The target is a DUF1842 domain-containing protein from Chromobacterium, and the sequence used here may be just one domain of it.

Target sequence: MTIDRDQKSGLFIVSYNVNKPGQAGGLNLRLDLTVYTPSRHITGRATITHATLQPLVFEHPIQGRYEEQGRDIELHLVGAPRLHEQHAQNQAHAAGHALLEQFFFDGQLKDGWQAGNNSKARYAFFQNQQWHEQLGQEVRLADEINNAIKALNLR

The starting design is a minibinder of 77 residues: SEEEEEERKLEEQKDEMDDLLDDFEEMLDDDDPIGKDIKKLAEKLRKADFKSAKDVQIIMQLIMDAVNEWVFDLKNQ

Computed backbone of the complex, before any changes:
């Protein structure tokens, strides 16, 4: 029995950094996620920064789902309306997909939520009237929040 | 000092998070499975060893978004 089993039930929080190692001047995507396992539903936030001085490039709330594939997690996220933008959500519904989907993420987490070696993803975000796509990204746990919560669970 | 100010801000954010978690726990019915899971997560968050106020702010926003998106939507379906 693994010591992680209680960490994967019910409602939990997990964060990831998503980037392409060795690419100077590239982007880092930070995912901060709340996961509800009975429904496999996810909410969260995506934050994209430049790697060098880390100025903010893009920020958006997100939502989505996951599926289990053996030991792996398939993660599918899209942009979600902000809490204060319910009226804009209604207008976006009438106008089609452009305002509802300002962000896409598809990834595979190897060996579960710990995002083991070879965890890969692609994502895109809408900015400056065009989509910007990032392929071949690596996914790794973001240690700050995960360590704060995980250390308490292991004590 | 800068270190003392950062610690003060962290404790202020933890107090705000505790208040937020209390509010959500009051809103949720004990018979609701999501309610039980939110209370379990709240217990862990109150005991977590956060290092910065920014991390606490991220957690607060995540919990608000989750409660808004699926607790209210699921109950209204």
């Amino acid at each position: 029995m693994t010591i992680d089993r209680d960490q994967k039930s019910g409602l939990f929080i997990v964060s990831y950094n998503v980037n392409k190692p060795g690419q100077a001047g590239g982007l880092n995507l930070r995912l901060d996620l709340t996961v509800y396992t009975p429904s496999r539903h996810i909410t969260g936030r995506a934050t994209i920064t430049h790697a060098t001085l880390q100025p903010l490039v893009f920020e958006h709330p997100i939502q989505g789902r996951y599926e289990e594939q053996g030991r792996d997690i398939e993660l599918h996220l899209v942009g979600a309306p902000r809490l204060h933008e319910q009226h804009a959500q209604n207008q976006a519904h009438a106008a089609g997909h452009a305002l509802l989907e300002q962000f896409f993420f598809d990834g595979q987490l190897k060996d579960g939520w710990q995002a083991g070696n070879n965890s890969k993803a692609r994502y895109a975000f809408f900015q400056n009237q065009q989509w910007h796509e990032q392929l071949g990204q690596e996914v790794r746990l973001a240690d700050e929040i995960n360590n704060a919560i995980k250390a308490l669970n292991l004590r | 000092s800068e270190e003392e100010e950062e610690e003060r801000k962290l404790e202020e954010q933890k107090d705000e998070m505790d208040d937020l978690l209390d509010d959500f726990e009051e809103m949720l019915d004990d018979d609701d499975p999501i309610g039980k899971d939110i209370k379990k997560l709240a217990e862990k968050l109150r005991k977590a060893d956060f290092k910065s106020a920014k991390d606490v702010q991220i957690i607060m926003q995540l919990i608000m978004d989750a409660v808004n998106e699926w607790v209210f939507d699921l109950k209204n379906q």

The target's site combines a sheet with a neighboring helix. The strands present nonpolar Leu11 and Ile13 alongside Asp32, Thr34, Tyr36, His41, Thr43, Gly44 and Arg45, while the helix supplies Glu144, Ile145, Ala148, Ile149 and Leu152. The binder meets this surface with its second and third helices and the loop between them. All structures and outcomes here are computer predictions of binding, and none has been measured. Each mutant is made from, and compared with, the best design so far, called the working design.

Leu45→Met/Ile58→Val is computed to be strongly unfavorable. In the starting design, binder Leu45 rests against target Ile149, and binder Ile58 against target Asp32 and Ile145. Methionine is more flexible than leucine and valine is shorter than isoleucine, so either could loosen the fit to the target's helix. The mutant has no reliable modelled placement, which leaves its contacts unknown.

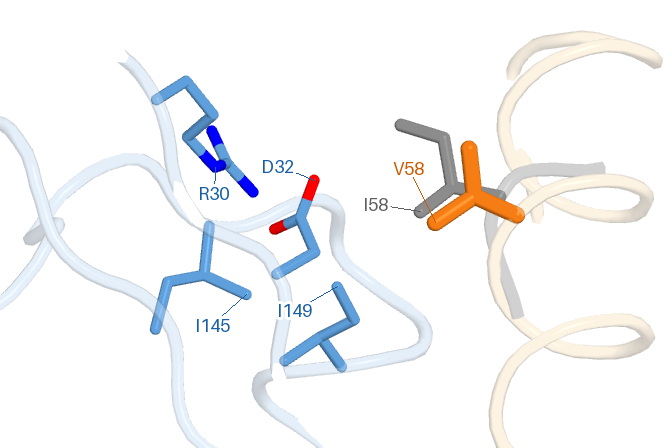
Ile58→Val near target Asp32, Ile145 and Ile149, with the old side chain in gray, the new one in orange and target residues in blue. These views use one predicted model apiece and draw its polar contacts as dashes; the description keeps to bonds found in a majority of the models.

Asp55→Glu/Leu62→Asn brings a large predicted loss. Binder Asp55 lies against target Ile145, and binder Leu62 sits on the sheet, touching Ile13, Asp32 and Gly44. Glutamate keeps the charge with extra length, whereas asparagine puts a polar amide where a hydrocarbon was. Burying that amide is a plausible cost, but the mutant cannot be positioned with confidence and the two substitutions cannot be separated.

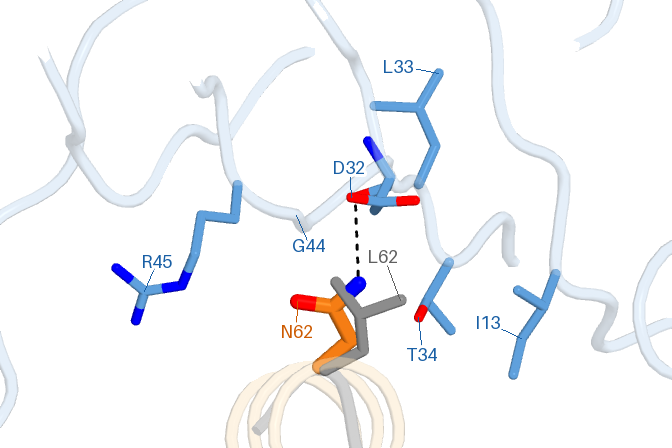
Leu62→Asn with target Ile13, Asp32, Thr34 and Gly44.

Ile34→Phe/Trp70→Val leaves predicted affinity about where it was. At binder position 34, phenylalanine keeps isoleucine's contact with target Tyr36 and also reaches Leu11. Binder Trp70 covers target Leu11, Thr34, Tyr36 and His41, whereas the small valine makes no lasting contact. A gain may be offsetting a loss, or the tryptophan may matter less than its footprint suggests. The starting design is kept.

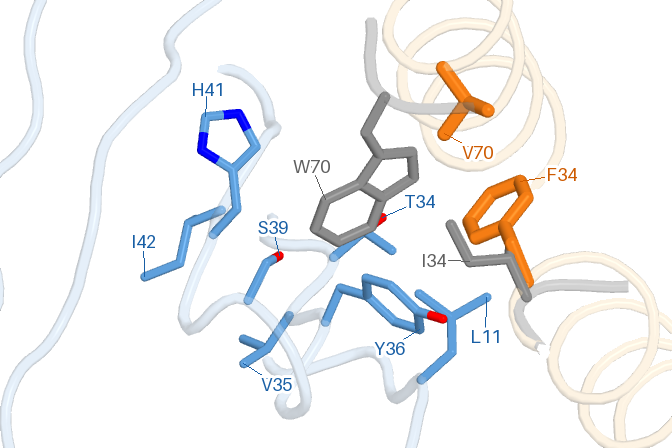
Trp70→Val and Ile34→Phe with target Leu11, Thr34, Tyr36 and His41.

Ile34→Trp/Leu41→His/Ala66→Arg is predicted to destabilize the complex severely. The original binder residues touch target Tyr36 (from Ile34), Leu11 and Ile13 (from Leu41), and Thr34 (from Ala66). Histidine brings polarity to a greasy patch, and tryptophan and arginine both demand much more room. Any of these could be responsible, and no credible bound arrangement emerges to distinguish them.

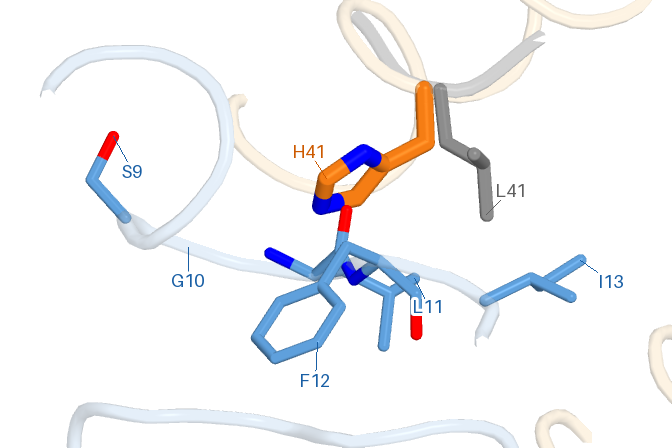
Leu41→His, laid onto the earlier design's pose, near target Leu11 and Ile13.

With Lys44→Ile, the predicted effect is neutral. The binder's lysine lies against target Asn153, while isoleucine only grazes Ile149. Elsewhere, binder Asp49 gains a hydrogen bond between its backbone and that of target Ala148, and binder Asn68 loses touch with target Leu83. A nonpolar side chain seems to offer little when it buries so little surface, and Lys44 stays.

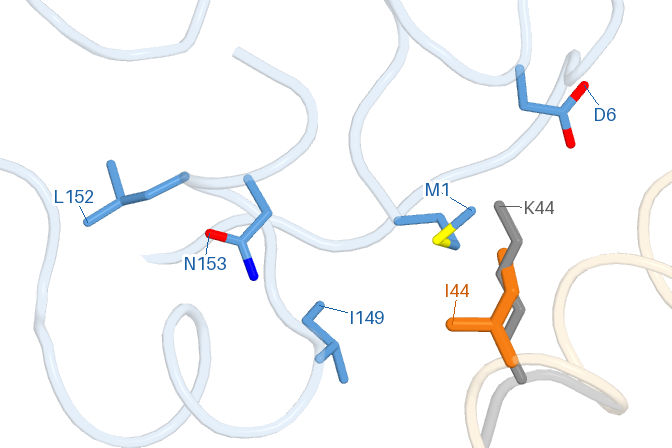
Lys44→Ile with target Ile149, Leu152 and Asn153.

Leu45→Val is expected to reduce affinity. The binder's leucine reaches target Ile149, but valine merely brushes Leu152. Both side chains are hydrophobic, so the likely issue is shape: valine is shorter and branches close to the backbone, which also suits a helix less well. This single substitution shows that nonpolar character alone is not enough here.

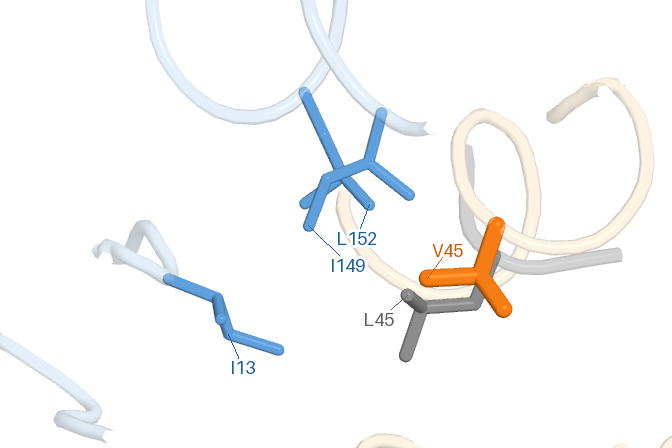
Leu45→Val with target Ile13, Ile149 and Leu152.

For Asp55→Met/Leu62→His/Trp70→Thr, the predicted effect is sharply negative. The binder loses a charge beside target Ile145, gains a polar ring where leucine met Ile13, Asp32 and Gly44, and gives up the large aromatic over Tyr36 and His41. The new contacts cannot be read from so uncertain a model. Since an earlier mutant tolerated losing Trp70, suspicion leans toward the other positions, especially 62.

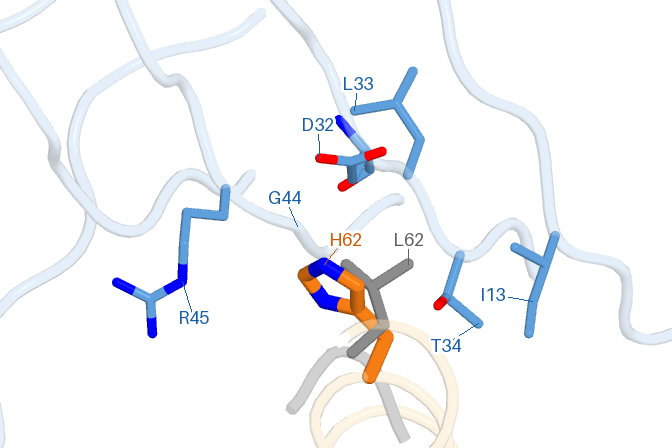
Leu62→His with target Ile13, Asp32, Thr34 and Gly44.

Leu45→Val/Leu62→Phe/Asp65→Ser is likewise computed to be very unfavorable, with no dependable docking. Valine at binder position 45 is already a predicted liability on its own. In addition, serine cannot reproduce the salt bridge from binder Asp65 to target Arg45, and phenylalanine may be too bulky for the space that leucine fills over target Gly44. Their separate costs are unknown.

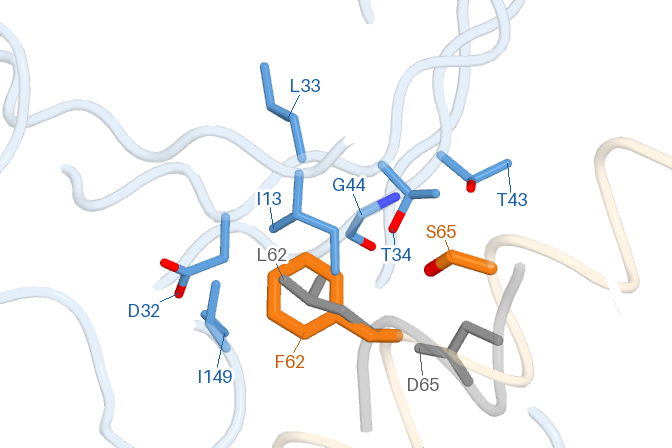
Leu62→Phe and Asp65→Ser with target Ile13, Asp32, Thr43 and Gly44.

Met27→Ile/Gln61→Thr makes no appreciable difference to predicted binding. Position 27, in the binder's first helix, has no persistent target contact with either side chain. At binder position 61, threonine leans on target Arg45 as glutamine does, suggesting that this contact is undemanding. The backbone hydrogen bond from binder Asp49 to target Ala148 appears again, and neither substitution is kept.

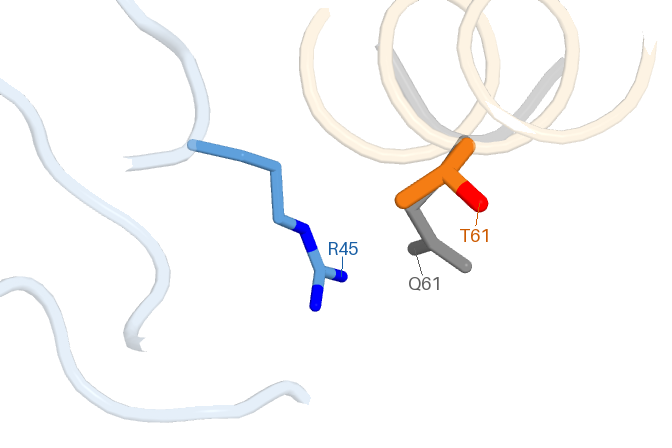
Gln61→Thr beside target Arg45.

Asp49→Glu/Leu62→Val gives a predicted loss. Either acid at binder position 49 only skims target Ala148. Valine at 62, however, keeps the contact with target Asp32 while losing Ile13 and Gly44. Binder Ile63 now touches target Ile13, and binder Ile58 loses Ile145. The contacts point toward valine underfilling leucine's space, although the glutamate may contribute.

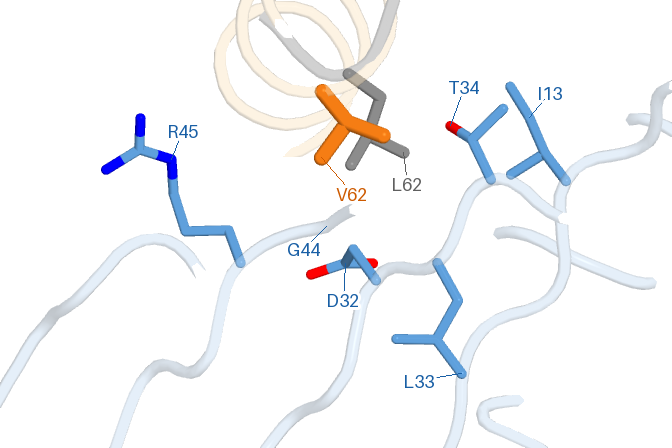
Leu62→Val with target Ile13, Asp32 and Gly44.

Ala48→Lys is expected to reduce affinity drastically. This alanine sits in the binder's loop, in light contact with target Ala148, Ile149 and Leu152. The lysine mutant finds no convincing position on the target, probably because a long, charged side chain cannot fit so close to that nonpolar helix face. Light contact does not necessarily mean spare room.

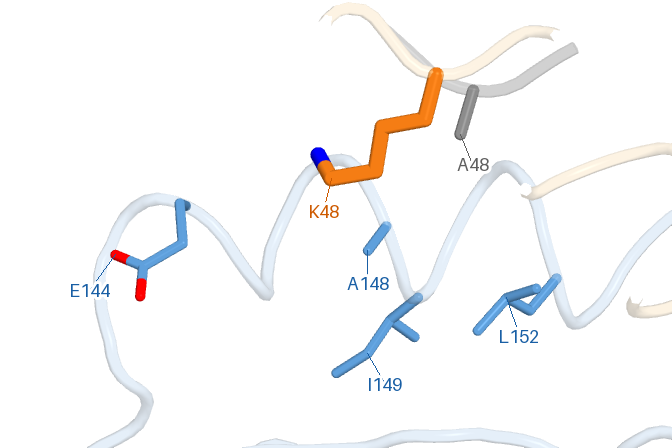
Ala48→Lys with target Glu144, Ala148, Ile149 and Leu152.

Asp49→Asn/Ser52→Arg is predicted to stabilize the complex. Binder Asn49 forms a backbone-to-backbone hydrogen bond with target Ala148, which Asp49 only skims. Binder Arg52 reaches target Glu144, where serine has no regular partner. Removing a negative charge and adding a positive one may suit the neighborhood of that glutamate. The hydrogen bond alone is an unlikely explanation, since it also appeared in neutral mutants. Both substitutions enter the working design.

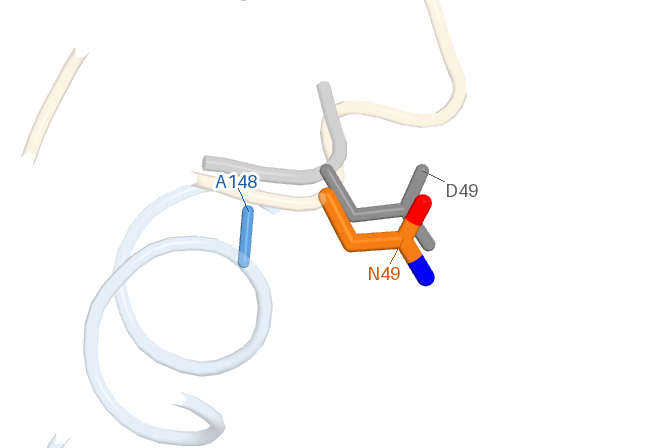
Asp49→Asn beside target Ala148.

Ile34→Met is computed to be favorable. The binder's methionine lies against target Tyr36 just as isoleucine does, and binder Ala66 loses its contact with target Thr34, so the contacts do not explain the result. Perhaps the flexible, sulfur-containing chain settles better against the aromatic ring. Met34 is carried forward.

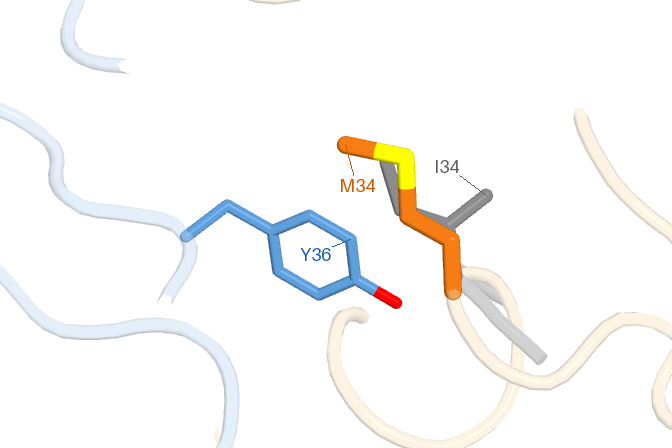
Ile34→Met beside target Tyr36.

Ile59→Val/Ala66→Val/Glu69→Tyr yields a predicted gain. Binder Val59 keeps target Ile145 but gives up Ile13. Binder Val66 rests on target Thr34, where alanine had only been grazing Thr43, and binder Tyr69 takes over glutamate's contact with Thr43. Elsewhere, binder Ile38 regains target Leu11, while binder Leu45 loses a contact it had acquired with Ile13. Better coverage of the sheet's threonines is a reasonable interpretation, but no substitution can be credited alone. All three join the working design.

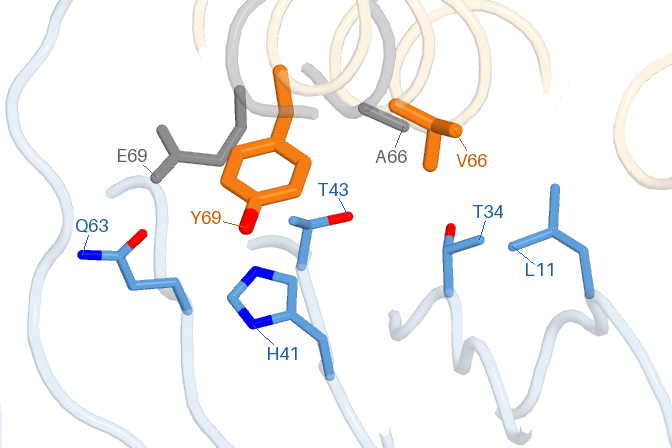
Glu69→Tyr and Ala66→Val with target Thr34, His41 and Thr43.

Ile38→Val/Gln61→Met is expected to leave affinity essentially unchanged. Shortening binder residue 38 thins its contact with target Leu11, while methionine at 61 still lies along target Arg45. Binder Phe24 and Leu45 pick up contacts with target Leu11 and Ile13, respectively, which may compensate for the smaller valine. The working design retains Ile38 and Gln61.

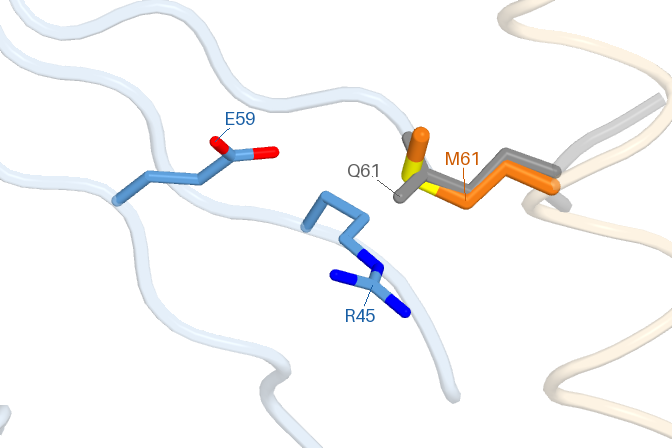
Gln61→Met with target Arg45 and Glu59.

Asp37→Gln/Phe72→Glu is expected to enhance affinity. Binder Asp37 touches and hydrogen-bonds to target Tyr36. The longer, neutral glutamine lies against Gly10, Leu11 and Tyr36, and hydrogen-bonds to the backbone of Leu11 instead. Binder Phe72 only brushes target Gln86, and glutamate there makes no sustained contact. Glutamine's reach is the more visible explanation, though replacing a possibly exposed phenylalanine could also help. Both substitutions are adopted.

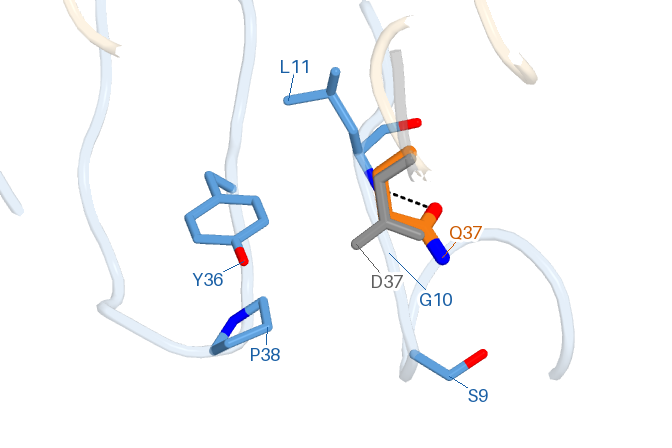
Asp37→Gln with target Gly10, Leu11 and Tyr36.

Lys47→Glu is computed to be roughly neutral. The binder's lysine has only a glancing contact with target Leu152, and glutamate makes no stable one. Tolerance of a charge reversal suggests that this side chain lies at the rim of the interface, facing mostly solvent. Lys47 remains.

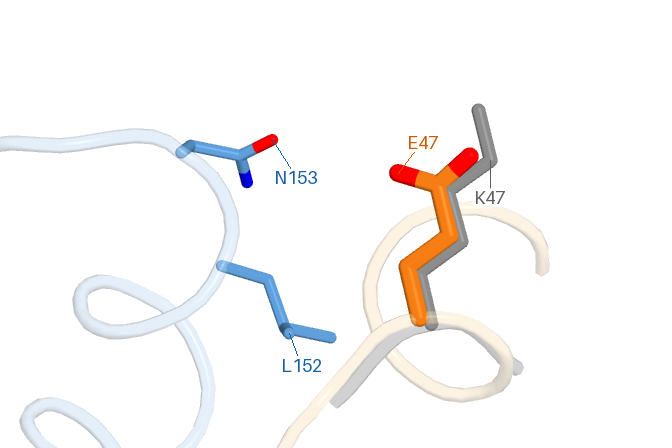
Lys47→Glu near target Leu152 and Asn153.

Leu10→Lys/Lys47→Glu is predicted to destabilize the complex. Binder position 10 has no consistent target contact before or after, and Glu47 again gives up the light touch on target Leu152. Binder Met34 even gains a backbone hydrogen bond to target Tyr36. Because Lys47→Glu alone is neutral, the loss points to Leu10→Lys or to the combination. The contacts offer no reason, though an effect on the binder's own fold is possible. Neither substitution is kept.

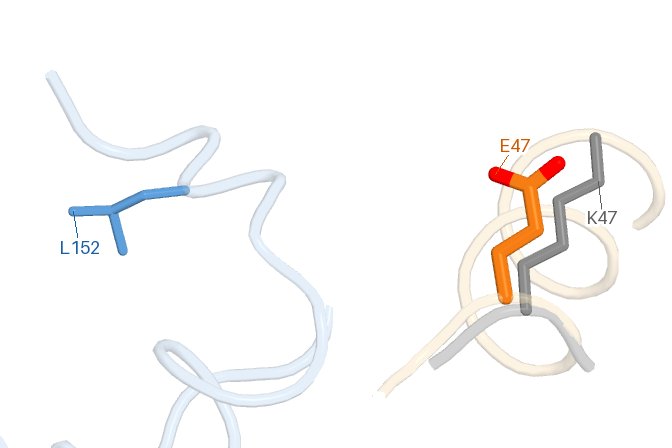
Lys47→Glu beside target Leu152.

The best design overall therefore carries Ile34→Met/Asp37→Gln/Asp49→Asn/Ser52→Arg/Ile59→Val/Ala66→Val/Glu69→Tyr/Phe72→Glu. It is predicted to bind far better than the start, with a confidently modelled interface.

Final sequence: SEEEEEERKLEEQKDEMDDLLDDFEEMLDDDDPMGKQIKKLAEKLRKANFKRAKDVQIVMQLIMDVVNYWVEDLKNQ

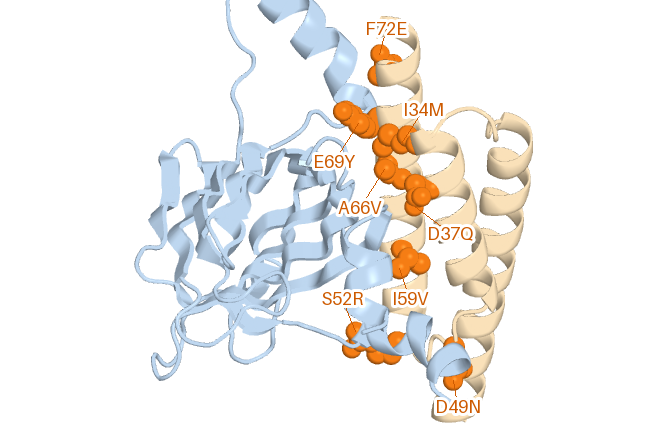
The whole final complex, with the target in pale blue, the binder in pale orange and side chains that differ from the start as orange spheres.

The predictions favor a binder with well-fitted aliphatic side chains across the target's sheet and helix. Binder Ile38 and Leu41 cover target Leu11, with Leu41 also reaching Ile13. Binder Leu62 fills the space over Ile13, Asp32 and Gly44, and every mutant replacing it fares worse, though always with other substitutions present. On the target's helix, Ile149 takes binder Leu45 and the small Ala48, Ala148 takes Phe50, and Ile145 takes Asp55, Ile58 and Val59.

Around this core, the predictions favor methionine at binder position 34 against target Tyr36. As parts of combined changes, they also favor glutamine at 37 reaching the Leu11 backbone, neutral asparagine at 49 with arginine at 52 near Glu144, and valine at 66 with tyrosine at 69 over Thr34, His41 and Thr43. In the final model, binder Asp65 and Lys44 form salt bridges with target Arg45 and Asp6, while Arg52 carries a possible cost in lying near the like-charged target Arg30. Binder positions 44, 47 and 61 appear tolerant, and Trp70, though retained, is not among the final contacts.

The clearest things to avoid, by these predictions, are lysine at binder position 48 and valine at 45. With less certainty, the same goes for polar, shorter or bulkier replacements of Leu62, a polar residue at 41, loss of the acid at 65, and lysine at 10, even though that position lies outside the interface.